# Fitting a nanobody to ribosomal protein L22-A

A loop tryptophan is the landmark of this site on 60S ribosomal protein L22-A from Hanseniaspora. Around it lie a strand phenylalanine, a helix bearing tyrosine and alanine, and a loop that mixes isoleucines with acidic residues. The binder is a 118-residue nanobody. Every structure here is predicted, and each effect comes from a computed rating of the interface rather than a measurement.

Target sequence, possibly a single domain: MAPISARKQKITKTFFIDVSSPVENEIIDSADYVKFLVENIKVEGLKGNLGKAVSVKEENNVVTVVSTVKLSGKYLKYLTKKYLKRASLKEWIRFSSASKVNSYKLSFYQSEQDDVEEEIEEIDVE

Starting nanobody: EVQLQESGGGLVQAGGSLRLSCAASGSGSSPSMMGWYRQAPGKQREVVAVITRKLVPGYVDSVKGRFTISRDNAKNTVYLQMNSLKPEDTAVYYCNVFLDPRTLANEWGKGTLVTVSS

The two are predicted to dock like this:
């Protein structure tokens, strides 16, 4: 039996990505975006290796990423920009922080509402 | 499979107006998004304006208030009304259609030259 002091505690992080704006405008398909994330998130340096370590699901136009391994919002931003560049959407879809920790959204840079919106960046603690 | 027919480019004096149009044919359904990009000599191609099938427009800051994008879904045609033109608007303007979010397919027009003289 393994010593308790040698066992590593798992730290689960949950990330939320609101994709409602581009999905409702029919310019991103959430299932395809989820598939891209599943195929491109690296675990132990390997793509397509999520296993039990990372879960990616979509419900109500929110993509939820649950990870028990090291994963960052910056990495999710990088992958999302890669996805958008593939579709030539990078120029007018922005990946930004939402109001809650580990929460993000996709929005148009110059949408119909181009006034200052309620945007709270750098919220990282509850 | 999708053909893009652009029109409306030309030479105009600063302060003038032009209207670009682009018709998409060969598609069974309206593209998810249509728009205009431009490329000036020696610069990278940049977005100018886009409009979704739901008629939601987007503009870069440099053209807001001067350019208006619109779209006729029955004709699969996108229009760009360009007012108060400036010499820095001189570029080749390209029509772009984003056909389907599942395939991420894009089609580009051949471009139409807009020259704004000072």
């Amino acid at each position: 039996m393994a010593p308790i002091s040698a066992r590593k505690q798992k730290i689960t992080k949950t990330f939320f990505i609101d994709v409602s704006s581009p999905v409702e405008n029919e310019i991103i398909d959430s299932a395809d975006y989820v598939k891209f994330l599943v195929e491109n998130i690296k675990v132990e340096g390997l793509k397509g290796n999520l296993g039990k370590a990372v879960s990616v699901k979509e419900e109500n136009n929110v993509v939820t990423v649950v990870s028990t391994v090291k994963l960052s919002g910056k990495y999710l931003k990088y992958l999302t920009k890669k996805y958008l560049k593939r579709a030539s959407l990078k120029e007018w879809i922005r990946f930004s922080s939402a109001s809650k920790v580990n929460s993000y959204k996709l929005s148009f840079y110059q949408s119909e509402q181009d006034d200052v919106e309620e945007e709270i960046e750098e919220i990282d603690v509850e | 499979e999708v053909q893009l027919q652009e029109s409306g480019g030309g030479l105009v004096q600063a302060g003038g107006s032009l209207r670009l149009s682009c018709a998409a044919s060969g598609s069974g359904s309206s593209p998810s998004m249509m728009g205009w990009y431009r490329q000036a000599p020696g610069k990278q191609r940049e977005v100018v304006a886009v409009i979704t099938r739901k008629l939601v427009p987007g503009y870069v800051d440099s053209v807001k208030g001067r350019f208006t994008i619109s779209r006729d879904n029955a004709k699969n045609t996108v229009y760009l009304q360009m007012n108060s033109l400036k010499p820095e608007d001189t570029a080749v303007y390209y029509c772009n259609v984003f056909l389907d979010p599942r395939t991420l397919a894009n089609e580009w027009g051949k471009g139409t030259l807009v020259t704004v003289s000072s």

Numbering runs sequentially along each chain, not by an antibody scheme. Edits always belong to the binder, and each candidate is made from, and compared with, the best design so far, called the reference.

## Met33→Leu

What happens when CDR1 trades methionine for leucine? The candidate ranks about level, and the reference stays. Met33 lies against the target's Ile27 and Trp92, whereas leucine meets Phe108. One hydrophobic contact seems to stand in for another.

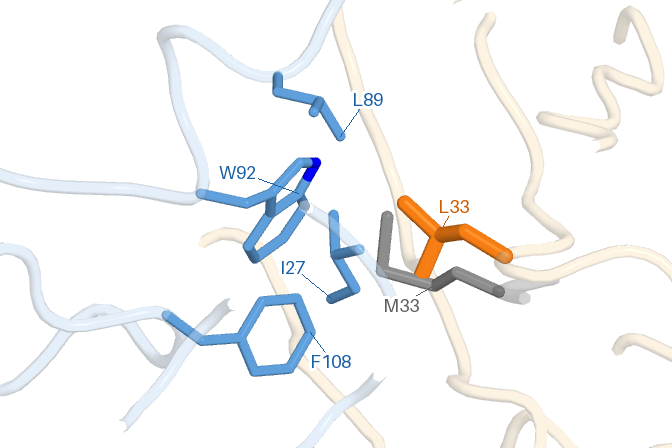
Met33→Leu near target Ile27, Trp92 and Phe108, with the old side chain gray, the new one orange and target residues blue. Throughout, dashed lines are the polar contacts of just the one model drawn; the text goes by what most predictions agree on, which may be fewer bonds.

## Leu104→Ile + Asn106→Leu

How do two edits in CDR3 fare? They make no appreciable difference and are not kept. Position 104 moves from the target's Tyr83 and Ala87 to Arg86 and Ala87, while position 106 gives up a hydrogen bond to the Ala87 backbone. That bond appears dispensable, though the edits could offset each other.

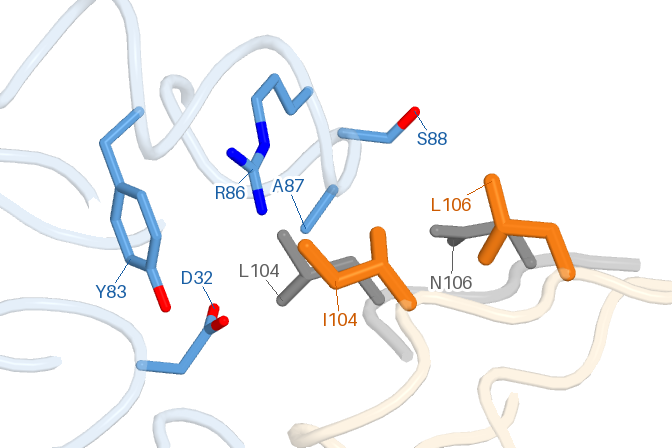
Leu104→Ile + Asn106→Leu beside target Tyr83, Arg86, Ala87 and Ser88.

## Thr52→Ile

Can isoleucine replace threonine in CDR2? The edit is computed to be unfavorable and is dropped. Thr52 hydrogen-bonds to the target's Asn25 and rests against Phe108. Isoleucine has no hydroxyl and is bulkier, but the prediction cannot place this candidate reliably, so the cause remains uncertain.

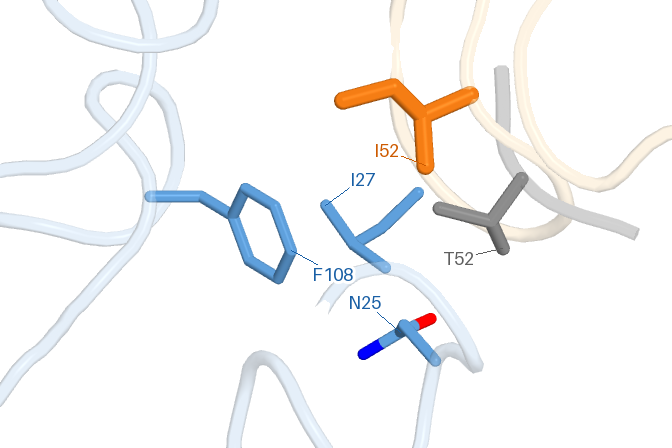
Thr52→Ile with target Asn25, Ile27 and Phe108.

## Tyr59→Ser

Does removing a ring from CDR2 matter? The ranking hardly moves, and the reference stands. Tyr59 only grazes the target's Gln110, and serine only grazes Trp92, so there is probably little to lose.

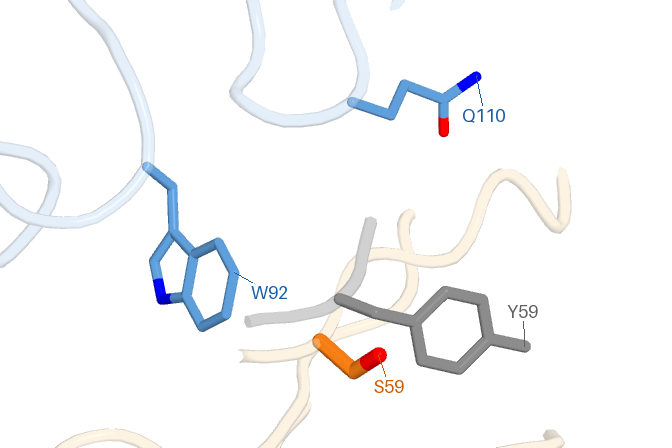
Tyr59→Ser with target Trp92 and Gln110.

## Phe98→Asp + Arg102→Asn

What about aspartate and asparagine in CDR3? This candidate ranks lower and is set aside. Phe98 covers the target's Ile27, Ala87 and Leu89. Aspartate keeps only Leu89, adding a hydrogen bond to Ser88 and a salt bridge to Lys90. Position 102 loses its positive charge and shifts from the target's Asp29 to Asp32. The new polar bonds may not repay the lost hydrophobic cover, though either edit could be responsible.

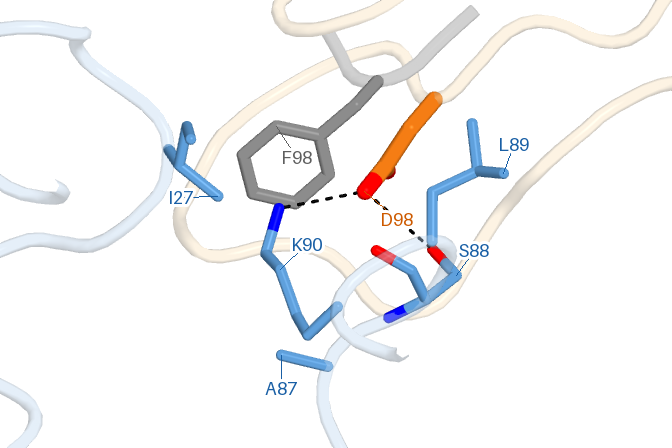
Phe98→Asp among target Ile27, Ala87, Ser88, Leu89 and Lys90.

## Leu104→Gly

What if position 104 has no side chain at all? The result is essentially a tie, so leucine stays. Glycine loses the target's Tyr83 and just brushes Ala87, suggesting that leucine contributes little against this helix.

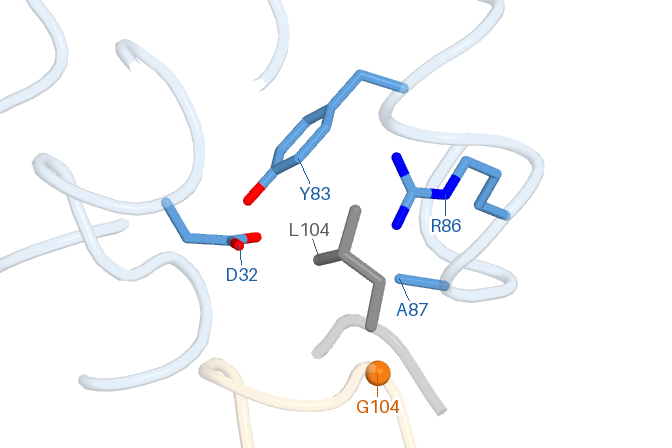
Leu104→Gly beside target Tyr83, Arg86 and Ala87.

## Thr52→Leu + Phe98→Met

How does leucine in CDR2 combine with methionine in CDR3? The pair is computed to be favorable and becomes the reference. Leu52 forgoes the hydrogen bond but touches the target's Asn25, Phe108 and now Ile27. Met98 holds Ile27 and Leu89 while releasing Ala87, and the binder's Met33 also reaches Leu89.

Hydrophobic side chains closing around the target's Ile27 plausibly explain the gain, although neither edit can claim it alone. Why would leucine suit position 52 when isoleucine does not? It branches farther from the backbone, which may fit better, or it may depend on Met98.

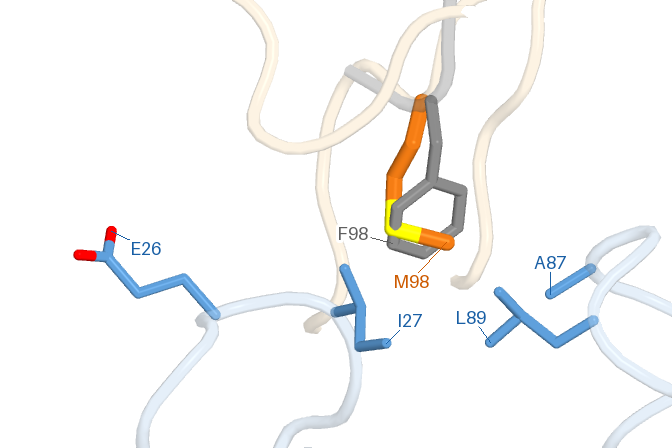
Phe98→Met with target Ile27, Ala87 and Leu89.

## Arg53→Phe

Can an aromatic ring take over from arginine in CDR2? The candidate ranks lower, and arginine remains. Arg53 forms a salt bridge with the target's Glu26, while phenylalanine finds no lasting partner. Losing that charge pair is the likely cost.

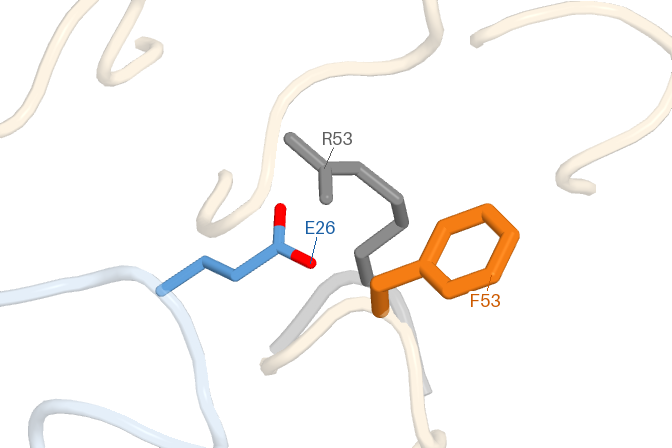
Arg53→Phe opposite target Glu26.

## Pro101→Leu

What does leucine do in place of the CDR3 proline? It is computed to be unfavorable and goes no further. Both residues touch the target's Glu26, Ile27 and Ile28, so local contacts do not explain the result. The binder's Met98 does lose Ile27, hinting that proline's rigid ring holds the loop in shape.

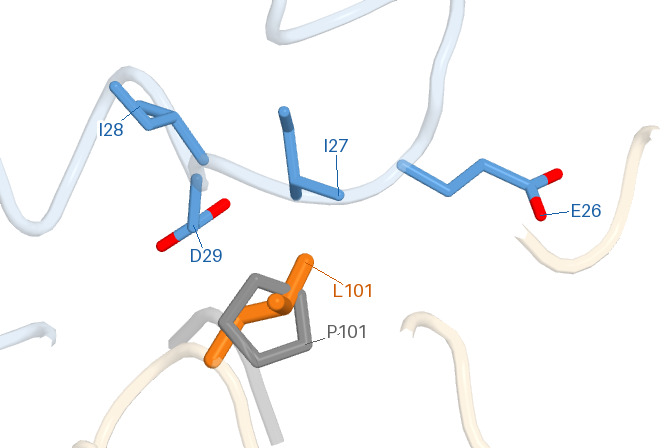
Pro101→Leu along the target loop from Glu26 to Asp29.

## Leu104→Phe

And phenylalanine at position 104? This candidate ranks higher and takes over as the reference. Leucine at this stage touches the target's Tyr83, Arg86 and Ala87, and phenylalanine only Tyr83 and Ala87. A broad ring may fit against the tyrosine and the small alanine in a way that leucine, isoleucine and glycine cannot.

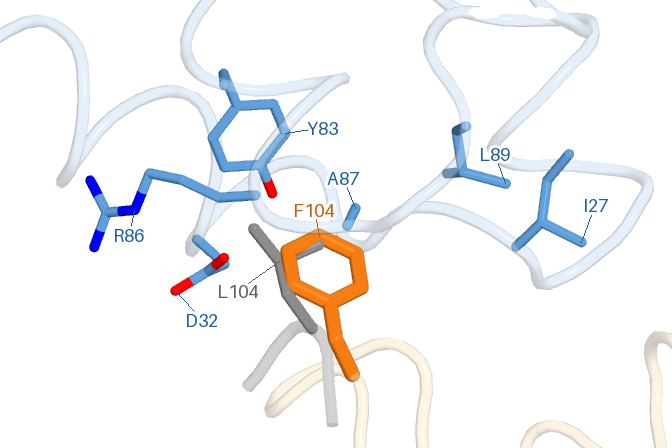
Leu104→Phe beside target Tyr83, Arg86 and Ala87.

## Val56→Phe + Pro57→Leu

How do two larger neighbors fare in CDR2? Together they rank lower and are discarded. Val56 rests on the target's Phe108, but phenylalanine ends up against Asp114, and position 57 stays marginal. The binder shifts, and its framework Val47 loses the target's Glu91. Extra bulk or the missing proline could each disturb the fit.

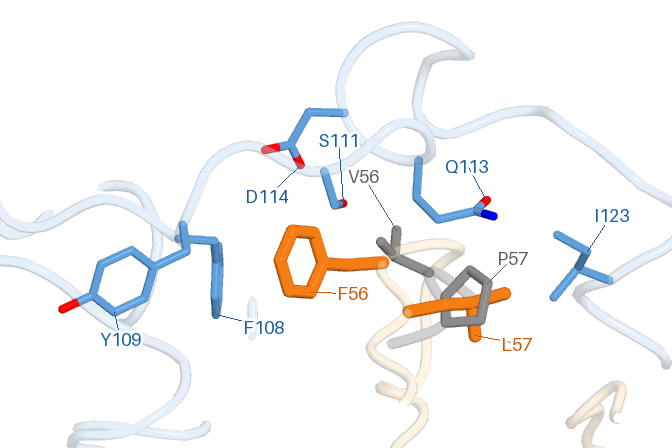
Val56→Phe + Pro57→Leu near target Phe108, Ser111 and Asp114, with the old binder laid onto the new pose.

## Val50→Leu + Lys54→Arg

What comes of two conservative edits in CDR2? They are computed to be strongly unfavorable, leaving the reference in place. Val50 touches both Trp92 and Phe108 of the target, but leucine keeps only Trp92, and the binder's Val56 also loses Phe108. Arginine lacks the hydrogen bond that Lys54 makes to the target's Glu24 backbone. Either loss could matter, and similar chemistry is no guarantee of a similar fit.

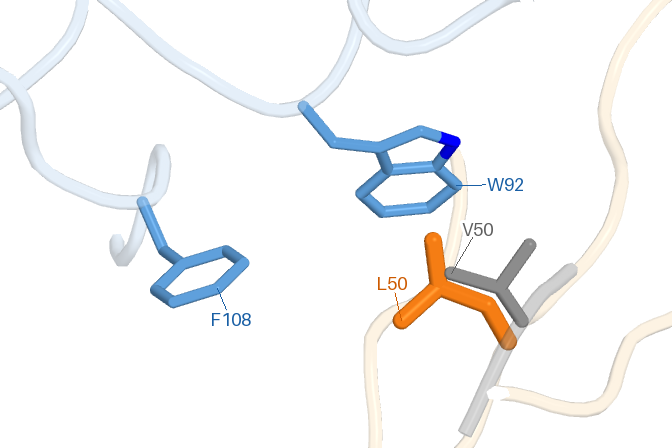
Val50→Leu with target Trp92 and Phe108.

## Leu52→Glu + Val56→Met

Does CDR2 accept glutamate and methionine? The candidate ranks far lower and is not retained. Both original residues lie on the target's Phe108, with Leu52 also on Asn25 and Ile27. No dependable placement emerges for the edited binder. Burying a charge at position 52 is a reasonable suspect, but the longer methionine may contribute.

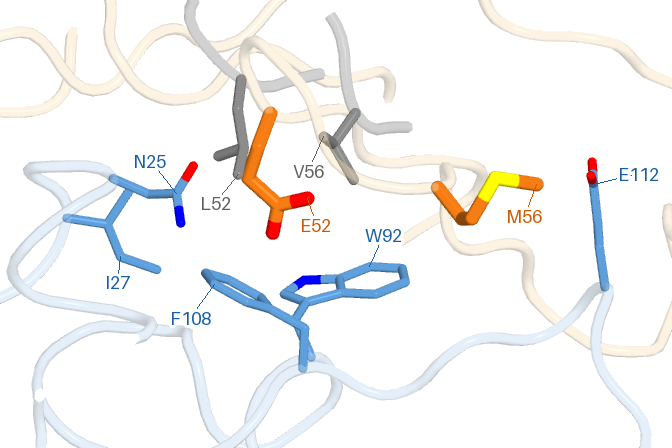
Leu52→Glu + Val56→Met near target Asn25, Ile27 and Phe108.

## Lys54→Leu + Tyr59→Val

What follows from leucine and valine in the same loop? The pair is computed to be unfavorable, so neither is kept. Leucine loses the hydrogen bond to the target's Glu24 backbone, while position 59 still only skims Trp92. Since serine at 59 is tolerated in the starting design, suspicion falls on position 54, though valine is not tested alone.

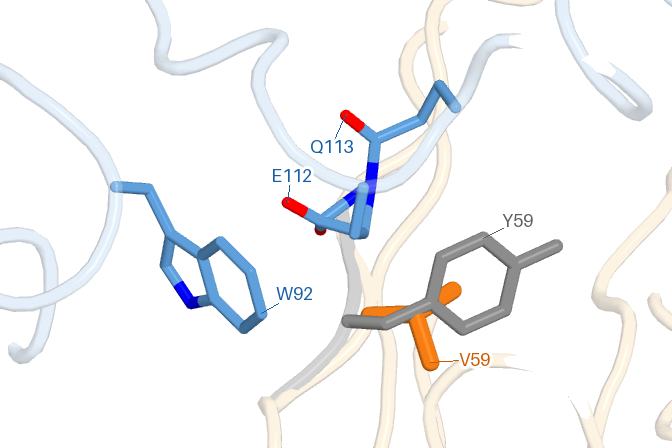
Tyr59→Val near target Trp92, Glu112 and Gln113, with the old binder laid onto the new pose.

## Leu55→Glu + Val56→Thr

How does a more polar stretch of CDR2 fare? It ranks higher, and both edits enter the reference. Position 55 has no persistent target contact before or after, and threonine, much like valine in shape, stays on the target's Phe108. The contacts leave the gain unexplained, though glutamate may simply suit a position that faces solvent.

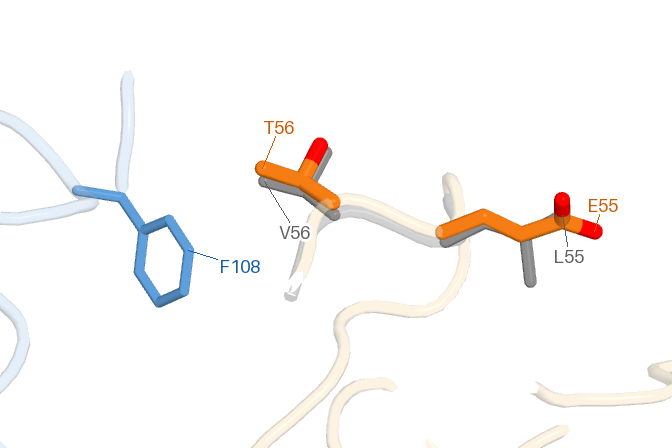
Leu55→Glu + Val56→Thr with target Phe108.

## Val50→Trp + Arg53→Lys

What do tryptophan and lysine bring to CDR2? The candidate ranks much lower and is left behind. Lysine preserves the salt bridge to the target's Glu26. Tryptophan touches Trp92 and Tyr109 but loses Phe108, as does the binder's Thr56, and the binder shifts. Despite new contacts elsewhere, crowding at position 50 is a likely cause. It echoes the leucine result, though both come with a second edit.

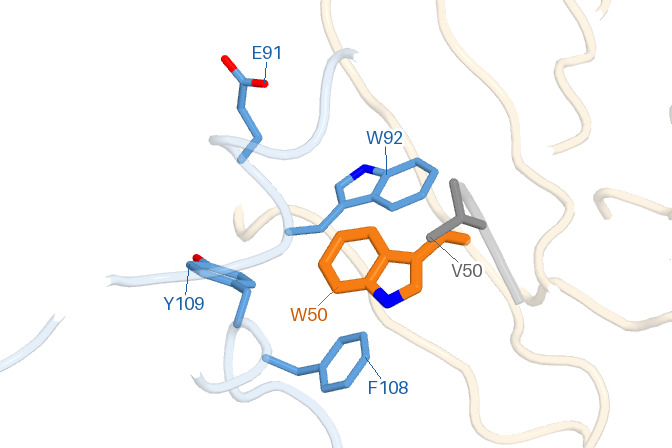
Val50→Trp among target Trp92, Phe108 and Tyr109.

## Ser32→His

What does histidine do in CDR1? It is computed to be strongly unfavorable, and serine stays. Histidine keeps serine's hydrogen bond to the target's Glu26 backbone and adds another to that residue, but the binder's Met33 loses Ile27. The larger ring may pry its neighbor away, although the contacts only partly account for so large a drop.

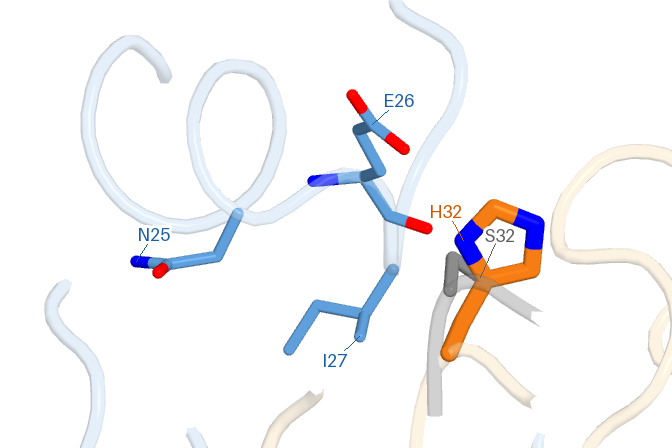
Ser32→His beside target Asn25, Glu26 and Ile27.

## What this target wants

The best design carries Thr52→Leu + Leu55→Glu + Val56→Thr + Phe98→Met + Leu104→Phe. It ranks far higher than the start, and its predicted interface is moderately confident.

Final nanobody: EVQLQESGGGLVQAGGSLRLSCAASGSGSSPSMMGWYRQAPGKQREVVAVILRKETPGYVDSVKGRFTISRDNAKNTVYLQMNSLKPEDTAVYYCNVMLDPRTFANEWGKGTLVTVSS

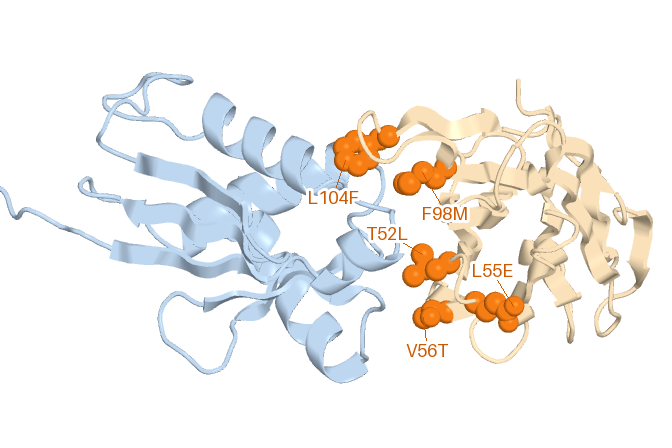
The whole final complex, with the target pale blue, the binder pale orange and side chains that differ from the start as orange spheres.

The predictions favor hydrophobic cover for the target's Ile27, supplied by the binder's Met33, Leu52, Met98 and Pro101. Against the target's Trp92 and Phe108 they favor compact side chains: Val47 on the tryptophan, Thr56 on the phenylalanine and Val50 on both. The target's Glu26 pairs with a small hydrogen-bonding residue at binder position 32 and a positive charge at 53. In CDR3, an aromatic ring at 104 suits the target's Tyr83 and Ala87, while Arg102 lies against Asp29.

The predictions discourage enlarging binder position 32, placing isoleucine at 52, and replacing Pro101 with leucine or Arg53 with phenylalanine. On the less certain evidence of paired edits, they also discourage bulk at 50 or 56, acids at 52 or 98, and replacing Lys54. Throughout, keeping the hydrophobic contacts seated appears to matter more than adding polar bonds.